Researcher: The antibody covers a patch of strands and neighbouring helices on bacterial large ribosomal subunit protein bL17, a surface that mixes charged and hydrophobic side chains.

The target sequence is: MKNRKLGRDSAHRKALLRNLSTSLIVHGRIETTEKKAMELRSVADKLVTLAKRGDLHARREAAKIVFNVVADEKTGQTALQKLFDEVGPKYADRNGGYTRVIKTEMRRGDAAPMAIIEFV

The starting Fv is: VH: EVQLVESGAEVKKPGASVKVSCKASGYTLTDYGMHWVRQAPGQRLEWMGWIRHLSGATKYSQKFQDRVTITRDTSASTAYMELSSLRSEDTAIYYCARLDYIIIITSGDYSARMKDYWGQGTLVTVSS VL: QSALTQPASVSGSPGQSITISCTGTSSDIGNGGYLSWFQQHPGKAPKLMLYDVSKRPSGVSSRFSGSKSGNTASLTISGLQAEDEADYYCSSIASDYTLVFGGGTKLTVL

In silico complex, binder last:
């Protein structure tokens, strides 16, 4: 299915998924709504697959998703560099299933169901 | 509700080993890491090491890396800390702790939360 | 350096405010944001009071606040109460989840 052309909700959702993807790379695990954690799984799989390939095309494709932010302030390593230099090599011998989702406790029913997504 | 229950107090002689257990309930043991922290009488807290959630990879304080082994038995929902070649200065209370730090990202919100759960502590006395 | 430096003791009277300092490096405190404070009563396990310098976990009184300036973090307890008498530890949580604790500060309520 092709996404509908850019509406406000679509652009906002795309920006949130980019932020989630970038933060997952920087931190290795993050918490968000359960629905977004499930959506992020396929995006994360795509990013790891690109990182394992490691060529210039793969870096350009990943850069369309991963924001240009600093992941390690001591070294100046960016999130994109971390994806290709650390995450990709870590999963060289694994084919798919690079993340898992852990449901977390609901706060008193006043918030959406939450989950942690993390690299395995 | 999350609870961490440690094994009972132990008395050991120098040169022996001790293995403290920490039984977790209210969550799946592999979903969160487990830290071990000790405190000798009247002394500061000392981090000994931890076991990472899913993978079970361990990291140890340089001070203890030659003598400490942290393990877990997922079927028993129990983490273990074993300290070998005991000395009198190893007399301390040994805590297991789950120290959750997580970045939270939702629509219009970027934050973090931290939550701690501690065992009751296990007194290990090393004397001749 | 991975050591976090705290005063050995501080004291105050009921109703007053007191501040406990914790000094480290830029990676421990400065831009880190991983600094936490723990309270420990005698014979009890530690309890998290603050994280990320100034954030309170659920259930911690707003009398406990935190700040930082440069490489020094501060825990401030306002409206001092007898039950605040305890040991207080700062700690830093590295990105790989390793912990470093300060030497601890004994708070006495006079």
């Amino acid at each position: 299915m092709k996404n509908r052309k850019l509406g406000r909700d679509s652009a906002h959702r795309k920006a949130l998924l980019r932020n989630l993807s970038t933060s997952l790379i920087v931190h290795g695990r993050i918490e968000t709504t359960e629905k977004k954690a499930m959506e992020l799984r396929s995006v994360a799989d795509k990013l790891v697959t690109l990182a394992k390939r490691g060529d210039l095309h793969a870096r350009r494709e990943a850069a369309k998703i991963v924001f240009n932010v600093v992941a390690d302030e001591k070294t100046g390593q960016t999130a994109l560099q971390k994806l290709f230099d650390e995450v990709g090599p870590k999963y060289a011998d694994r084919n798919g299933g690079y993340t898992r989702v852990i449901k977390t406790e609901m706060r008193r029913g006043d918030a959406a169901p939450m989950a942690i997504i993390e690299f395995v | 509700e999350v609870q961490l229950v440690e094994s009972g107090a132990e008395v050991k002689k120098p040169g022996a080993s001790v293995k403290v257990s920490c039984k977790a309930s209210g969550y799946t043991l592999t979903d969160y890491g487990m830290h071990w922290v000790r405190q000798a009488p009247g002394q500061r807290l000392e981090w000994m090491g931890w076991i990472r959630h899913l993978s079970g990879a361990t990291k140890y304080s340089q001070k203890f890396q030659d003598r400490v082994t942290i393990t877990r038995d997922t079927s028993a929902s129990t983490a273990y800390m074993e300290l070998s070649s005991l000395r009198s200065e190893d007399t301390a209370i040994y805590y297991c702790a789950r120290l959750d730090y997580i970045i939270i990202i939702t629509s219009g919100d970027y934050s973090a939360r931290m939550k701690d759960y501690w065992g009751q502590g296990t007194l290990v006395t090393v004397s001749s | 350096q991975s050591a976090l430096t705290q005063p050995a003791s501080v004291s105050g009277s009921p109703g007053q405010s007191i501040t406990i300092s914790c000094t480290g490096t830029s990676s421990d405190i400065g831009n880190g944001g991983y600094l936490s404070w723990f309270q420990q009563h005698p014979g009890k396990a530690p309890k998290l009071m603050l994280y990320d310098v100034s954030k309170r976990p659920s259930g911690v009184s707003s009398r406990f606040s935190g700040s930082k300036s440069g490489n020094t973090a501060s825990l401030t307890i306002s409206g001092l109460q007898a039950e605040d008498e305890a040991d207080y530890y700062c700690s830093s949580i590295a990105s790989d989840y390793t912990l470093v604790f300060g030497g601890g500060t004994k708070l006495t309520v006079l």

How does it sit on that patch?

Modeller: The heavy-chain loops make the contacts. CDR-H1 and CDR-H2 lie around target Arg29 and Arg100, while CDR-H3 runs along the strand carrying target Glu31. Numbering is sequential along each chain. Structures and binding outcomes alike are computer predictions, based on a model's assessment of the interface rather than on measurement.

Researcher: What does heavy-chain T30S do?

Modeller: Predicted affinity decreases sharply. Heavy-chain Thr30 hydrogen-bonds to target Arg100 through its backbone, which serine could also do, yet the variant has no reliable pose. Threonine's methyl group may help shape the loop, but the contacts do not explain the loss.

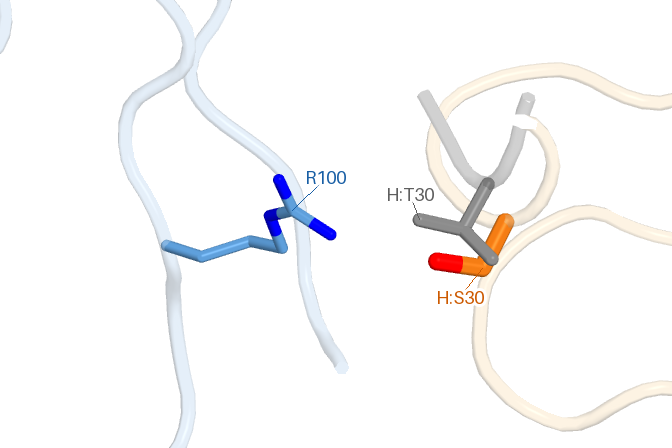
Heavy-chain T30S beside target Arg100, with the old side chain gray, the new one orange and the target blue. These views use one predicted model apiece and draw its polar contacts as dashes; the discussion ignores those that don't recur across predictions.

Researcher: And heavy-chain D31Y + L54I?

Modeller: That pair comes out far behind in the prediction. Heavy-chain Asp31 forms a salt bridge with target Arg100, a backbone hydrogen bond to Arg29 and a contact with Ile102. Heavy-chain Leu54 rests against target Arg100 and Val120. The variant cannot be placed with confidence, and either swap could be responsible.

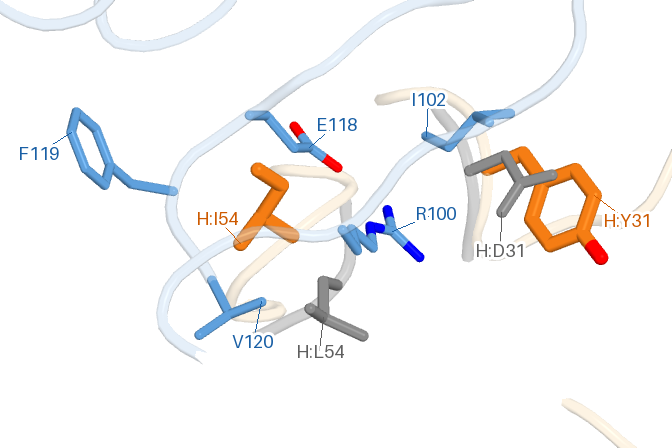
Heavy-chain D31Y + L54I laid onto the earlier pose, near target Arg100, Ile102 and Val120.

Researcher: What about heavy-chain I105V, in CDR-H3?

Modeller: Predicted binding is improved, and this becomes the current lead. Like isoleucine, valine touches target Leu20, pairs backbone to backbone with Glu31 and makes a backbone hydrogen bond to Thr32. Heavy-chain Thr106 loses its contact with target Met114. The shorter branched side chain may fit more easily, though no new contact accounts for the gain.

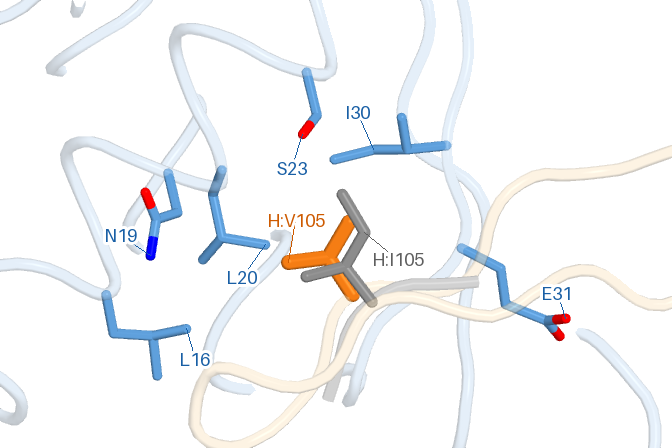
Heavy-chain I105V among target Leu16, Leu20, Ile30 and Glu31.

Researcher: On that background, how does heavy-chain D31L fare?

Modeller: It gives a large predicted loss, with no dependable pose. Leucine is roughly aspartate's shape but uncharged, so it cannot form the salt bridge to target Arg100. This suggests that hydrophobic contact with target Ile102 is not enough here.

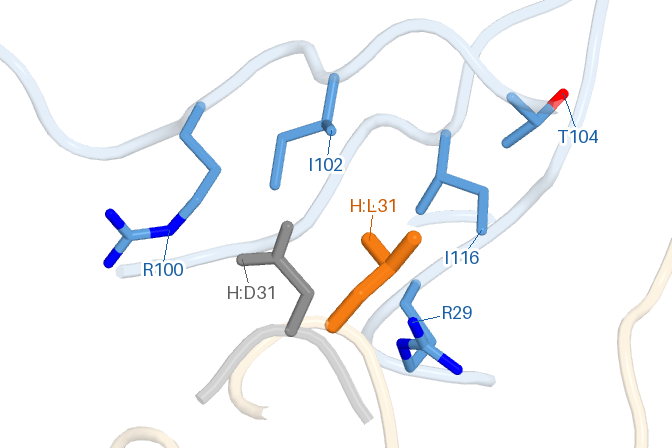
Heavy-chain D31L with target Arg29, Arg100, Ile102, Thr104 and Ile116.

Researcher: And the combination heavy-chain D31L + I103Q?

Modeller: Predicted binding is again greatly reduced, and the placement is uncertain. Heavy-chain Ile103 normally leans on target His27 and pairs with the backbone of Glu31. Since D31L alone already does severe damage, this says little about glutamine.

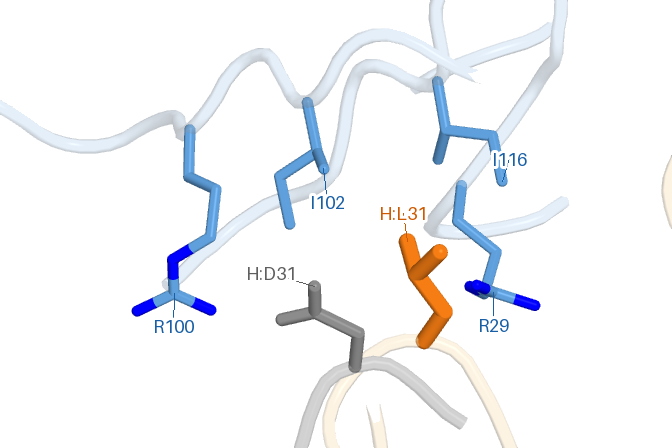
Heavy-chain D31L near target Arg29, Arg100, Ile102 and Ile116.

Researcher: What happens with heavy-chain Y110E + light-chain N31G?

Modeller: Predicted affinity increases, and both swaps join the current lead. In CDR-H3, heavy-chain Tyr110 only grazes target Ser23, whereas glutamate hydrogen-bonds to Ser23 and His27 and lies against the histidine. A carboxylate plausibly suits these polar helix residues. Light-chain position 31, in CDR-L1, has no steady contact before or after, so the contacts point toward the glutamate, but neither swap is seen alone.

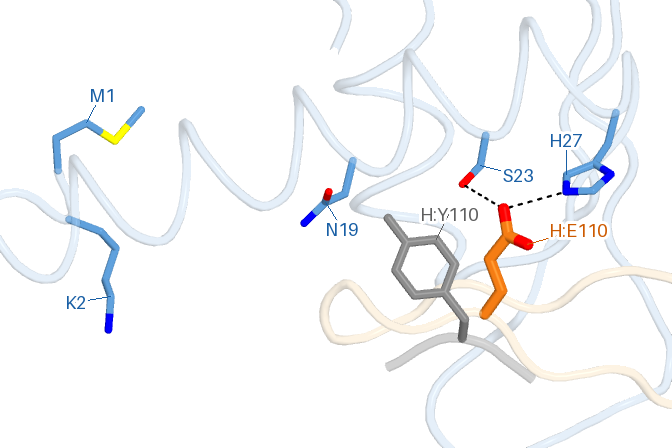
Heavy-chain Y110E with target Asn19, Ser23 and His27.

Researcher: How about heavy-chain T106A?

Modeller: Predicted binding is essentially unchanged, and the current lead keeps threonine. There, heavy-chain Thr106 touches target Arg108, while alanine makes no lasting contact. That interaction apparently contributes little.

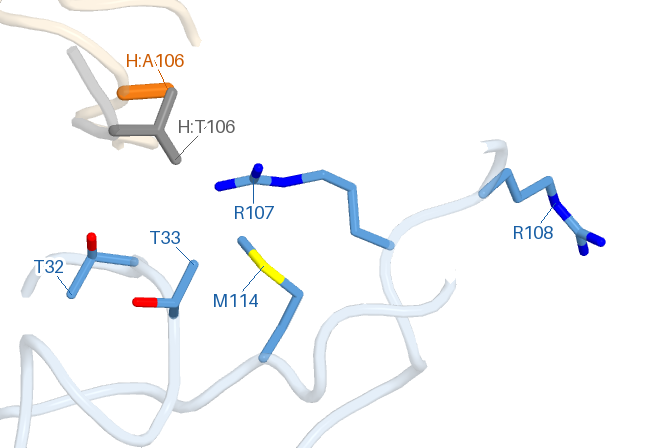
Heavy-chain T106A near target Thr32, Arg108 and Met114.

Researcher: And heavy-chain L29I + G108D?

Modeller: The pair comes out about level in the prediction and is not kept. Heavy-chain position 29, in CDR-H1, has no steady contact with either side chain. Heavy-chain Gly108, in CDR-H3, brushes target Leu16 and Asn19, and aspartate finds no stable partner. Heavy-chain Glu110 also stops packing against target His27, with no evident net cost.

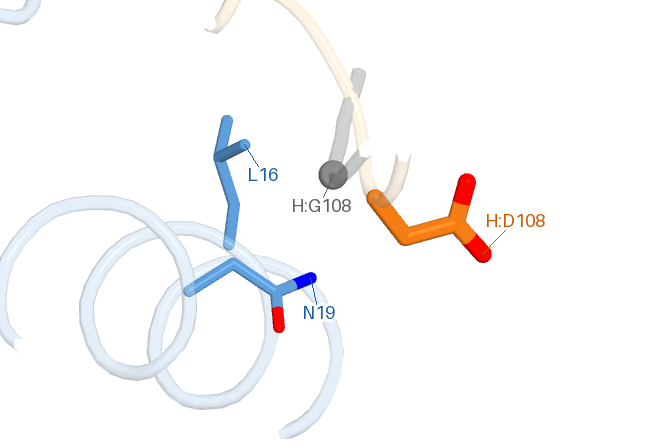
Heavy-chain G108D beside target Leu16 and Asn19.

Researcher: What does heavy-chain D31R do?

Modeller: Predicted affinity decreases steeply. Arginine keeps the backbone bond to target Arg29 and the contact with Ile102, but puts a positive charge beside Arg100 in place of the salt bridge. Heavy-chain Thr30 and His53 lose their hydrogen bonds to target Arg100 and Arg29 respectively, and heavy-chain Tyr32 leaves target Ile116. Repulsion seems to unsettle the whole patch.

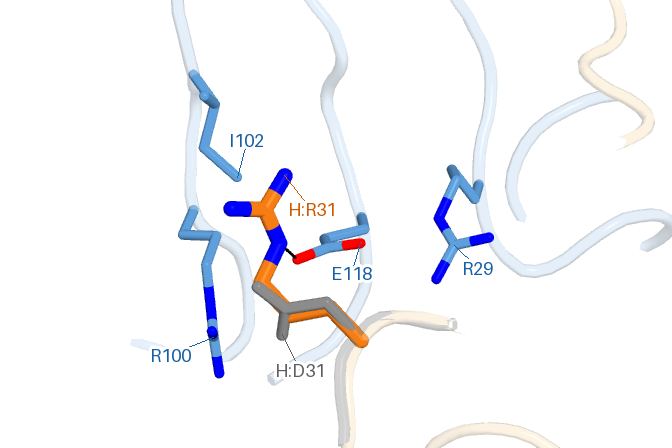
Heavy-chain D31R, with the old binder laid onto the new pose, near target Arg29, Arg100 and Ile102.

Researcher: What about heavy-chain H53A + I104V?

Modeller: This variant comes out ahead in the prediction and becomes the current lead. In CDR-H2, heavy-chain His53 hydrogen-bonds to target Arg29 and Glu118 and rests on Arg29, all of which alanine gives up. However, neighbouring heavy-chain Arg52 gains a salt bridge to target Glu118 and a hydrogen bond to the Phe119 backbone, despite coming near the positive Lys90. Heavy-chain Val104 touches target Glu31 as isoleucine does. Removing the histidine may make room for the arginine, though the two swaps cannot be separated.

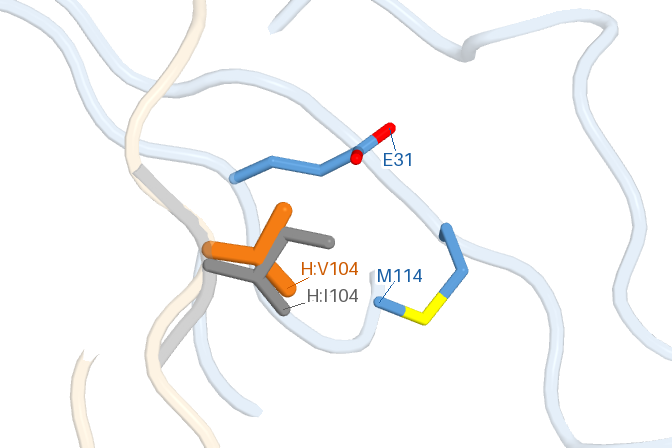
Heavy-chain I104V with target Glu31 and Met114.

Researcher: How does heavy-chain D31N + I103N fare?

Modeller: The predicted loss is large, and no trustworthy pose emerges. Asparagine resembles heavy-chain Asp31 but lacks the charge that pairs with target Arg100. The other swap replaces the hydrophobic side chain against target His27 with a polar one. Both may contribute.

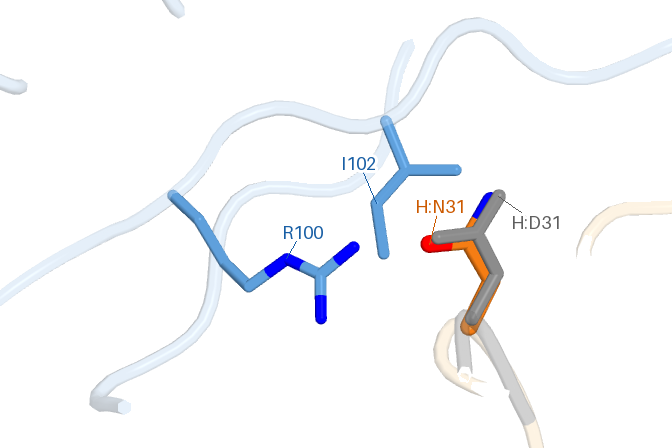
Heavy-chain D31N laid onto the earlier pose, beside target Arg100 and Ile102.

Researcher: And heavy-chain V105L + G108R?

Modeller: Predicted binding is strongly reduced, leaving the pose unresolved. In the current lead, heavy-chain Val105 nestles against target Leu20 and Ile30 while its backbone bonds to Glu31 and Thr32. Leucine branches farther from the backbone than valine or isoleucine and may suit this strand pairing less. Arginine could equally crowd the spot where heavy-chain Gly108 skims target Leu16 and Asn19.

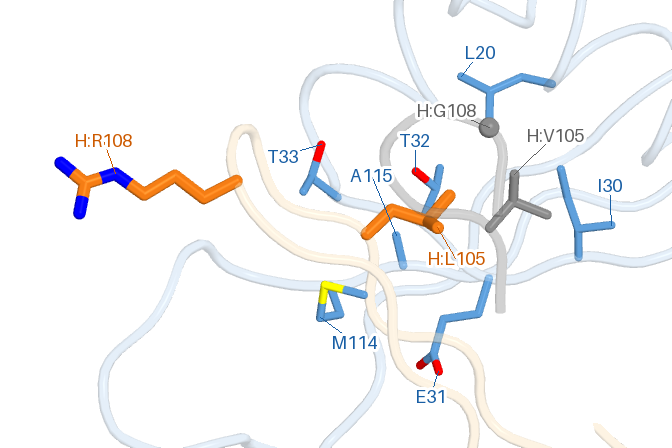
Heavy-chain V105L + G108R laid onto the earlier pose, near target Leu20, Ile30, Glu31 and Thr32.

Researcher: What happens with heavy-chain T30W?

Modeller: It falls far behind in the prediction. Tryptophan reaches target Arg29, Ile102 and Ile116, but the backbone bond to Arg100 disappears. Heavy-chain Asp31 also loses its salt bridge to target Arg100 and its contact with Ile102. The big ring appears to displace interactions worth more than those it adds.

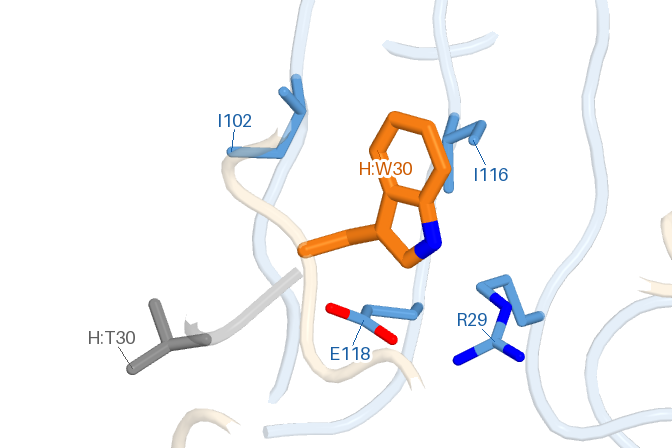
Heavy-chain T30W, with the old binder laid onto the new pose, among target Arg29, Ile102, Ile116 and Glu118.

Researcher: How about heavy-chain D31Y + V104Y?

Modeller: Predicted affinity decreases greatly, with no convincing placement. One tyrosine removes the charge facing target Arg100, and the other puts a bulky ring where valine lies against target Glu31. The result fits the other swaps of heavy-chain Asp31, so the effect of V104Y itself stays unknown.

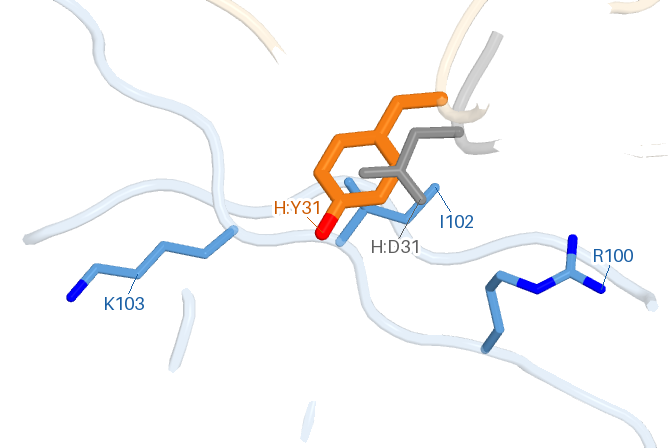
Heavy-chain D31Y with target Arg100, Ile102 and Lys103.

Researcher: And heavy-chain Y32R + V105K?

Modeller: These bring a large predicted loss, and the antibody sits differently. Heavy-chain Tyr32 rests on target Ile116, whereas the arginine touches Ile102 and forms a salt bridge with Glu118, close to the like-charged Arg100. Heavy-chain Lys105 meets target Arg41, abandoning valine's contacts with Leu20 and Ile30 and its backbone bonds to Glu31 and Thr32. A charge probably suits that hydrophobic spot poorly, but either swap could drive the shift.

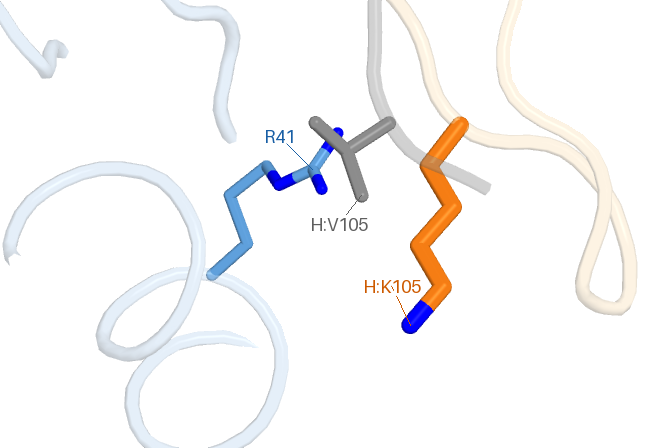
Heavy-chain V105K, with the old binder laid onto the new pose, beside target Arg41.

Researcher: What does heavy-chain R52A do?

Modeller: Predicted binding is reduced, so arginine stays. Alanine loses the salt bridge to target Glu118, the hydrogen bonds to the Phe119 and Val120 backbones, and the packing against Val120. Heavy-chain Val105 also loses touch with target Ile30. These interactions seem to outweigh any relief from removing a positive charge near target Lys90.

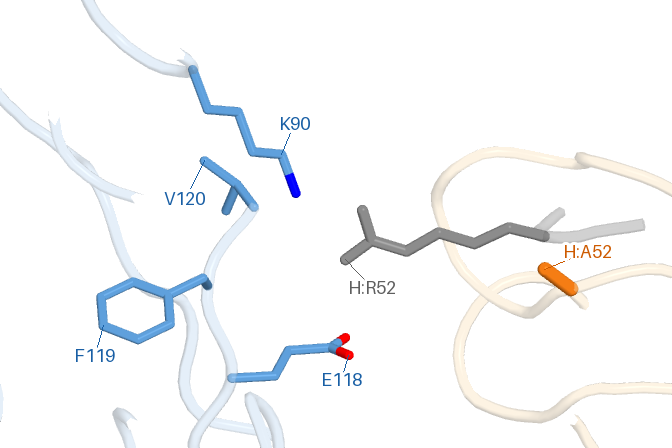
Heavy-chain R52A with target Lys90, Glu118, Phe119 and Val120.

Researcher: Which design is best overall?

Modeller: The one carrying heavy-chain H53A + I104V + I105V + Y110E and light-chain N31G. It comes out far ahead of the start in the prediction, with a confidently modelled interface.

Its sequence is: VH: EVQLVESGAEVKKPGASVKVSCKASGYTLTDYGMHWVRQAPGQRLEWMGWIRALSGATKYSQKFQDRVTITRDTSASTAYMELSSLRSEDTAIYYCARLDYIIVVTSGDESARMKDYWGQGTLVTVSS VL: QSALTQPASVSGSPGQSITISCTGTSSDIGGGGYLSWFQQHPGKAPKLMLYDVSKRPSGVSSRFSGSKSGNTASLTISGLQAEDEADYYCSSIASDYTLVFGGGTKLTVL

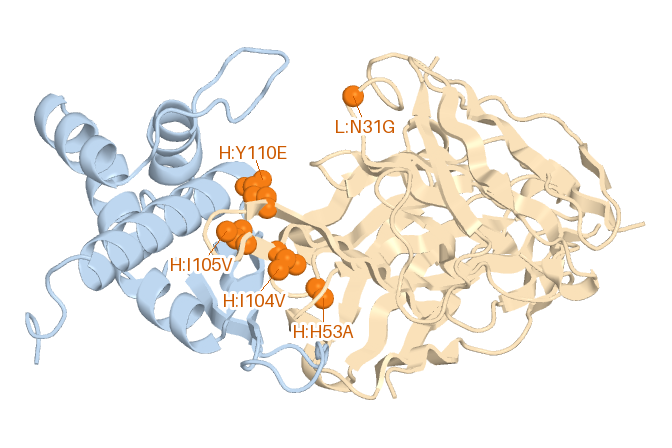
The whole final complex, with the target pale blue, the binder pale orange and the side chains that differ from the start as orange spheres.

Researcher: What does this target want from a binder?

Modeller: In CDR-H1, the predictions favor the negative charge of heavy-chain Asp31 facing target Arg100, with threonine at heavy-chain position 30. In CDR-H2, they favor heavy-chain Arg52 reaching target Glu118 and the nearby backbone, possibly helped by a small neighbour.

In CDR-H3, they favor branched hydrophobic residues at heavy-chain positions 102 to 105, where the backbone pairs with target Glu31. Valine is preferred to isoleucine against target Leu20. Heavy-chain Glu110 adds hydrogen bonds to target Ser23 and His27, while heavy-chain position 106 tolerates alanine.

The predictions argue against removing or reversing the charge of heavy-chain Asp31, putting serine or tryptophan in place of heavy-chain Thr30, and trimming heavy-chain Arg52. Polar, charged or bulky replacements in the hydrophobic CDR-H3 stretch also look risky, though that evidence comes only from paired swaps.